Side-chain swaps in a minibinder against a YdhG-like protein

The target is a YdhG-like domain-containing protein from Bacteroidota.

Target sequence: MGKKGAMPIFETVDDYIANQSEEAQGVLQELRAIIKEAVPDALELPNYKVPSFTLIRETKPEQQIMIAAYAKFISFYPFPAVVEQFEDELKDYKHGKGSVSFPFNKPLPKELIIKMIQFRKDEISNLN

Starting minibinder sequence: GYEGFTEDEVKTVLAVMIRQEYPELKKFKTKEDNLKWFLKNYKGDEKKLIEKNEKILLDLLEETFFLNQ

Predicted complex (target, then binder):
């Protein structure tokens, strides 16, 4: 018998977003829209409890970017090389090795996010 | 950082971390060796989160690298 574990599985990105706070829902929808603007044919799935986006069709699932909601911010997970590339532009944002935090009380940096997504898409192209 | 996170939020942080930020974890044959390596080699700002949640981390390592799903 397969293991389902204690972690809930959302069927869609819409289901994931609907289960977050109202404040998080607004920012998630905005970030989702920015991702779709940068890559209009991106595919979205709620892999492993979080929204994941396939930027290039038929590439490996582990190459997907992800977003996640927390109590006071949204995390964007564009992979470590992207965070390193945009370090100077990210100086005003808390960021980790492969993550960037967007607090709810600050507008999303749309043009920067688009550049990061496009860089990740190019990176994925070069890995295949 | 992650002060006051719910258990679900902790699981999400740790799951993304072990899958995307530490690909070296794929190399180990047991979850205990994975955990030992991760604790020794983690270089981020969230050591307290990790230390407080070693049980959750161990379960996620097993689920991610050693279960049939």
């Amino acid at each position: 018998m397969g293991k389902k574990g204690a972690m809930p599985i959302f069927e869609t990105v819409d289901d994931y977003i609907a289960n977050q706070s109202e404040e998080a829902q607004g920012v998630l929808q905005e970030l989702r829209a920015i991702i779709k603007e940068a890559v209009p044919d991106a595919l979205e799935l709620p892999n492993y409890k979080v929204p994941s986006f396939t930027l290039i069709r038929e590439t490996k699932p582990e190459q997907q970017i992800m977003i996640a909601a927390y109590a006071k911010f949204i995390s964007f997970y564009p992979f470590p090389a992207v965070v390193e590339q945009f370090e100077d532009e990210l100086k005003d944002y808390k960021h980790g090795k492969g993550s960037v935090s967007f607090p709810f009380n600050k507008p999303l940096p749309k043009e920067l996010i688009i550049k990061m997504i496009q860089f990740r898409k190019d990176e994925i192209s070069n890995l295949n | 950082g992650y002060e006051g996170f719910t258990e679900d939020e902790v699981k999400t942080v740790l799951a993304v971390m072990i899958r995307q930020e530490y690909p070296e974890l794929k190399k180990f044959k047991t979850k205990e060796d994975n955990l030992k390596w991760f604790l020794k080699n983690y270089k981020g700002d969230e050591k307290k989160l990790i230390e407080k949640n070693e049980k959750i981390l161990l379960d996620l390592l097993e689920e991610t690298f050693f279960l049939n799903q």

All structures and binding outcomes described here are computed predictions, not measurements.

The first candidate carries E9F, in the binder's first helix, and ranks worse than the starting design. An acidic side chain gives way to an aromatic ring, but neither design can be placed reliably on the target, so no contact explains the loss.

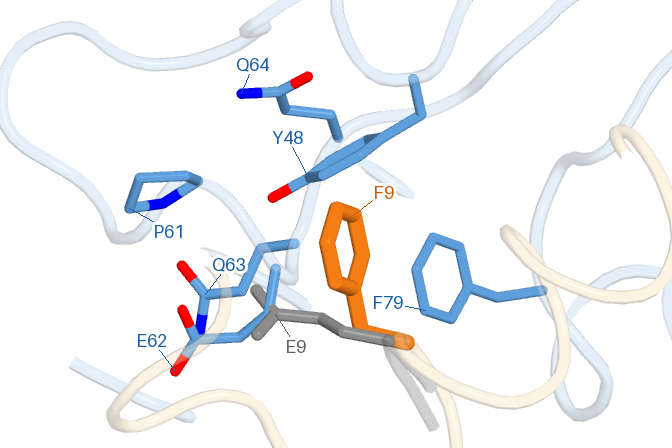
E9F near target Y48, E62, Q64 and F79, with the old binder laid onto the new pose, the old side chain gray, the new one orange and target residues blue. Each close-up shows one of several predicted models, with close polar atoms joined by dashes; the text goes by what most predictions agree on, which may be fewer bonds.

The pair E9Q/R19Y also comes out behind the start in the prediction. It removes a negative and a positive charge from the first helix. The binding mode remains uncertain, and neither swap can be blamed alone.

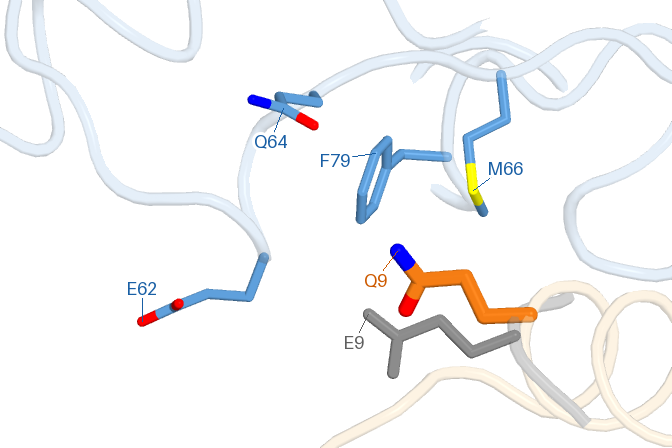
E9Q near target E62, Q64, M66 and F79, with the old binder laid onto the new pose.

L60D, in the binder's fourth helix, is predicted to impair binding. Trading leucine for a short, charged side chain may weaken the binder's own packing, although there is no dependable complex against which to check this.

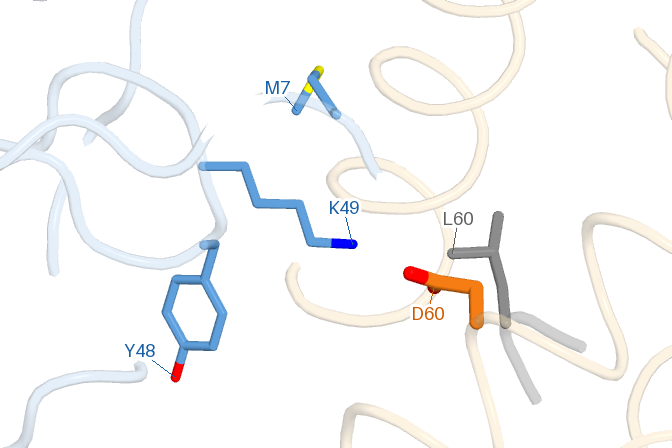
L60D with target M7, Y48 and K49.

With L60V, predicted affinity is higher than at the start, and this candidate becomes the running best. The binder now takes a defined position, yet its V60 makes no lasting contact with the target. The benefit is presumably indirect, perhaps because a smaller side chain that is still nonpolar lets the helices settle differently.

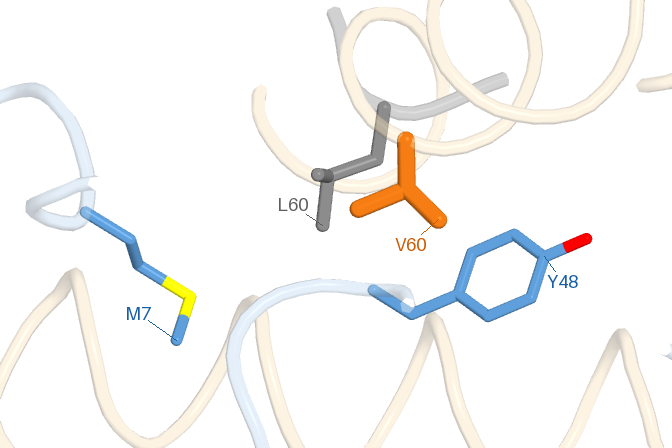
L60V with target M7 and Y48.

Added to that design, K11Y/V16E ranks far worse. In the running best, binder K11 has no regular partner, whereas binder V16 rests against M66 and Y77 on the target's strands. After the swaps, the binder has no reliable placement. A carboxylate on that nonpolar patch is a plausible cause, but the two changes are not tested apart.

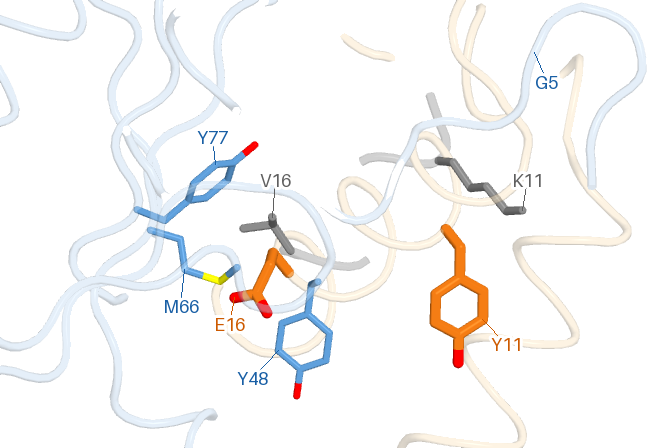
K11Y/V16E with target G5, Y48, M66 and Y77.

V16P is predicted to diminish binding sharply. The valine that lies against target M66 and Y77 is gone, and the complex becomes uncertain. Proline cannot donate a backbone hydrogen bond, so it probably distorts the first helix just where it meets the target.

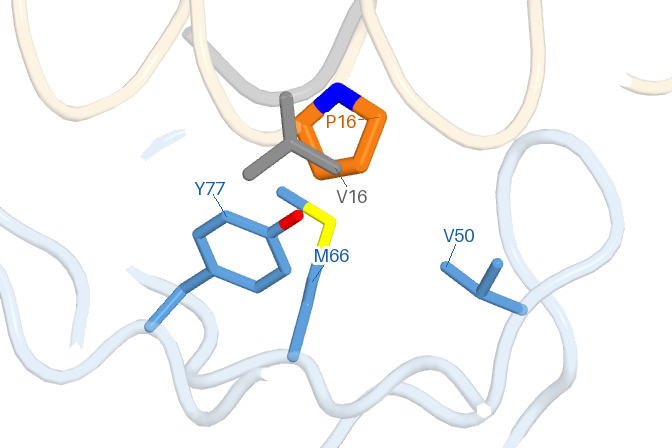
V16P with target V50, M66 and Y77.

G4D comes out ahead in the prediction and joins L60V in the running best. Neither glycine nor aspartate at this binder loop position keeps in touch with the target, although the binder shifts its position. Aspartate may restrain a flexible loop, but direct contacts do not account for the gain.

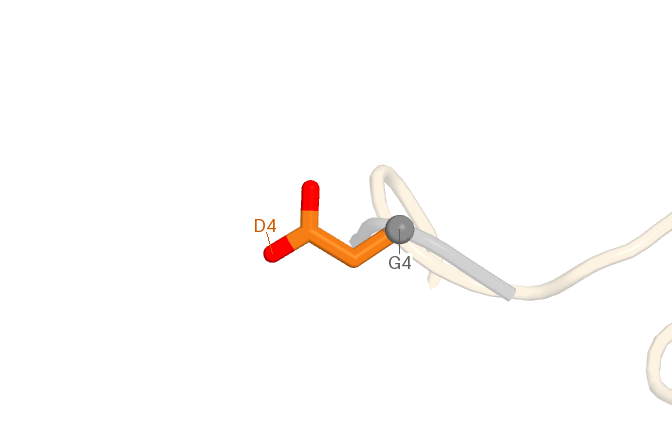
G4D, with no target residue close enough to be drawn.

V13A leaves predicted affinity about the same and is not kept. In the binder's first helix, V13 leans on target Y70, while the alanine makes a backbone hydrogen bond to that residue instead. The polar contact may roughly repay the lost packing.

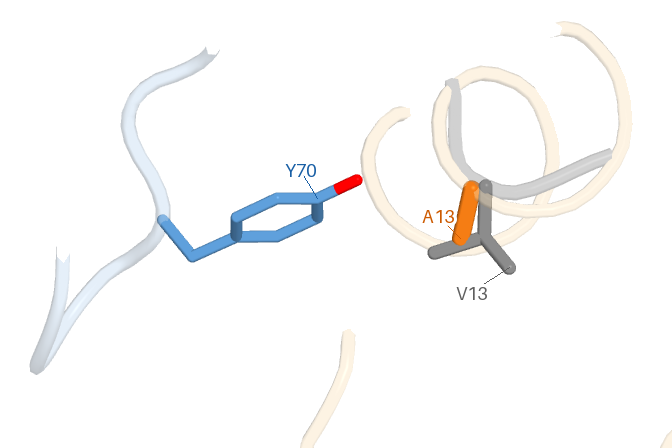
V13A with target Y70.

V16P, now on the G4D/L60V background, ranks far worse. Here binder V16 nestles among target V50, M66 and Y77, and with proline no trustworthy arrangement emerges. The shifted binder apparently still depends on an intact helix presenting a nonpolar side chain to this patch.

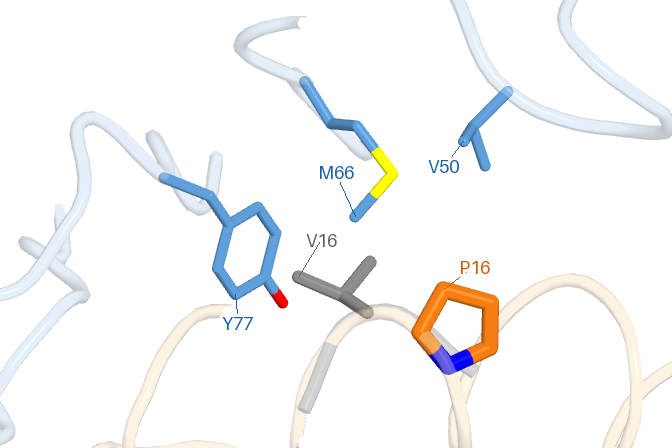
V16P beside target V50, M66 and Y77.

Predicted affinity is lower with A15T. Binder A15, in the first helix, sits against target Y48, a contact that threonine does not maintain. The binder moves, and its T12 gains a contact with target M7 that does not make up the difference. A larger, branched, polar side chain may fit poorly where a methyl group meets the tyrosine.

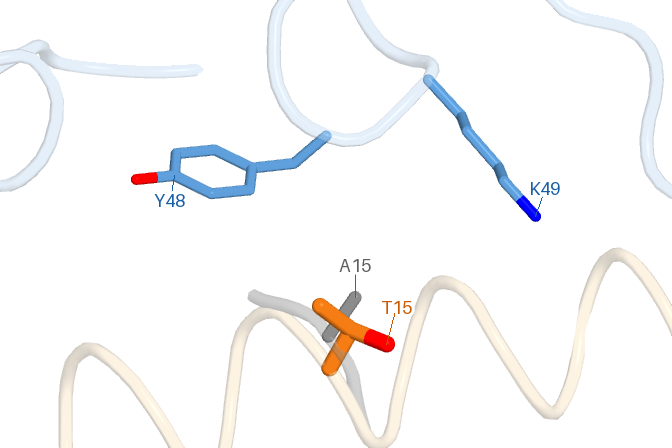
A15T with target Y48 and K49.

D8G is predicted to impair binding. Binder D8 forms a salt bridge with target K49, whereas glycine holds no contact. The binder shifts, and the salt bridge from its K26 to target E62 also disappears. These losses need not be the cause, since glycine may also loosen the beginning of the first helix.

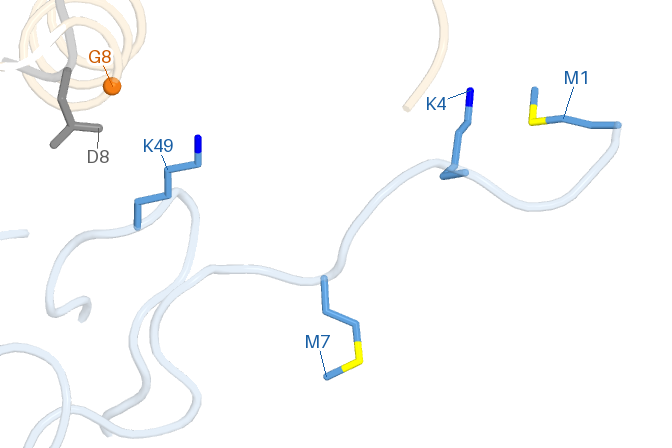
D8G with target M1, K4, M7 and K49.

The candidate D8N/V16P falls far behind in the prediction. It gives up both the charge that pairs with target K49 and the valine that meets target V50, M66 and Y77, and its placement is unresolved. V16P alone causes a large loss, so this says little about the asparagine.

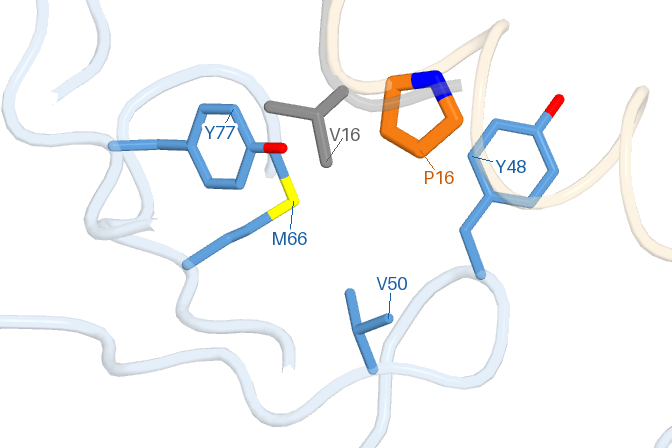
The V16P swap of D8N/V16P, with target Y48, V50, M66 and Y77.

With E7W, predicted affinity is much lower. Binder E7, in the first helix, only grazes target K4, yet tryptophan leaves the complex without a dependable geometry. So faint a contact does not explain so large a loss, which may instead reflect the lost charge or the added bulk.

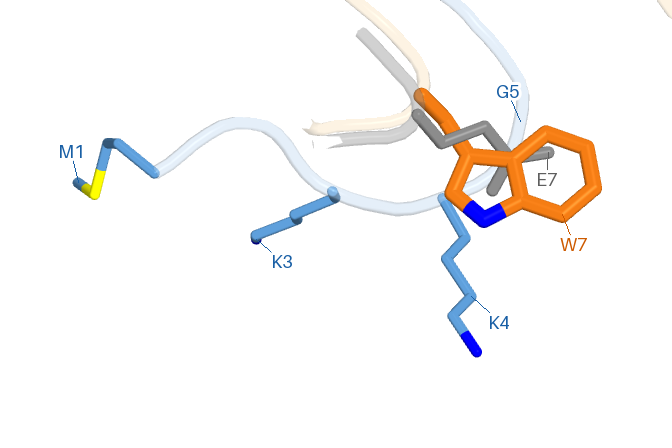
E7W with target M1, K3, K4 and G5.

V16Y ranks far worse than the running best. Valine's fit against target V50, M66 and Y77 gives way to an uncertain binding mode. Tyrosine is compatible with a helix, so its size or its hydroxyl is the likelier problem. Together with the glutamate and proline candidates, this suggests a site suited to a compact nonpolar residue on a regular helix.

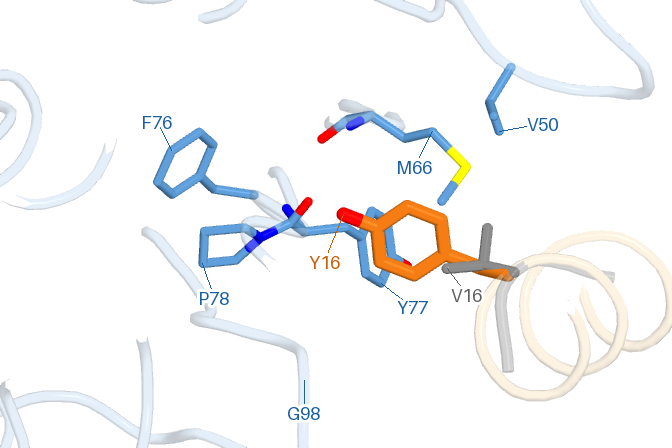
V16Y laid onto the earlier design's pose, with target V50, M66, F76, Y77, P78 and G98.

D8N/F28L is predicted to boost binding greatly, and both swaps enter the running best. Binder N8 drops the aspartate's salt bridge to target K49 and finds no stable replacement, while binder loop position 28 has no persistent target contact before or after. The gains appear elsewhere. Binder Q20 trades a hydrogen bond to the backbone of target Y77 for packing against target P80, binder E21 goes from resting on target K97 to forming a salt bridge with it, and binder Y22 settles against target E62 as binder K26 loses its salt bridge there.

The swaps may therefore reseat the far end of the first helix, though neither can be credited alone. Because the same salt bridges vanish with D8G, they appear dispensable, which makes flexibility a more attractive explanation for the glycine result.

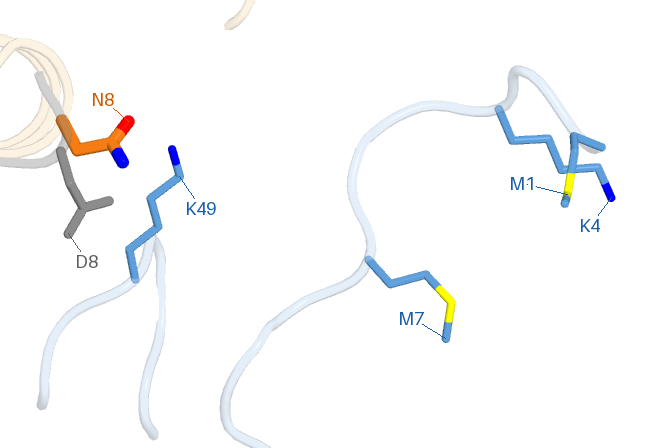
The D8N swap of D8N/F28L, with target M1, K4, M7 and K49.

On this new background, V13A/V16P is predicted to impair binding severely. Binder V13 lies against target Y70 and binder V16 against target M66 and Y77 beforehand, and no reliable placement remains afterwards. Since V13A alone is roughly neutral on an earlier background, proline is the probable cause.

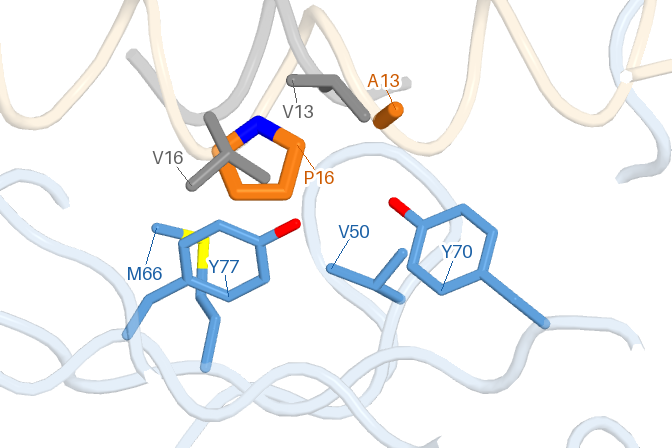
V13A/V16P with target V50, M66, Y70 and Y77.

The best design overall is G4D/D8N/F28L/L60V, which ranks far better than the start and has a confidently predicted interface.

Final sequence: GYEDFTENEVKTVLAVMIRQEYPELKKLKTKEDNLKWFLKNYKGDEKKLIEKNEKILLDVLEETFFLNQ

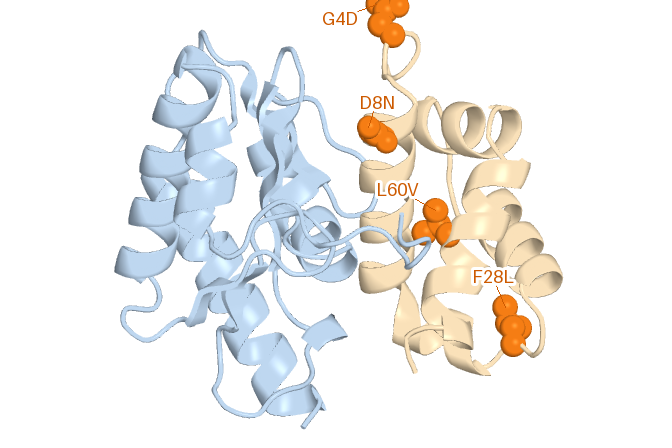
The final complex, with the target pale blue, the binder pale orange and side chains that differ from the start as orange spheres.

The predictions favor a binder that lays its first helix against the target's strands and neighboring loops. At the center, binder position 16 calls for a compact nonpolar side chain against target M66 and Y77, valine being the best of those tried. Binder F5, E9, T12 and V13 gather around target Y70, with F5 also meeting target F73 and E9 hydrogen bonding to the backbone of target A71. Alanine is tolerated at binder position 13 and preferred to threonine at 15.

Further along, the modelled interface uses long polar side chains that both pack and bond. Binder R19 lies against target Y48, E62 and M66 and hydrogen bonds to target S52, Q64 and the P61 backbone. Binder Q20 meets target Y77, F79 and P80 and bonds to the backbone of target G98. Target K97 is held by binder E21, Y42 and E46, and target E62 by binder Y22. None of these binder residues is swapped alone, so their value is inferred from the structure, as is a possible repulsion between binder K26 and target K60.

The predictions argue against proline, tyrosine and probably a negative charge at binder position 16, and against tryptophan at 7, glycine at 8 and, on the starting background, phenylalanine at 9 or aspartate at 60. They favor keeping binder D4, V60 and the N8/L28 pair, none of which steadily touches the target and which seem to help by positioning the residues that do.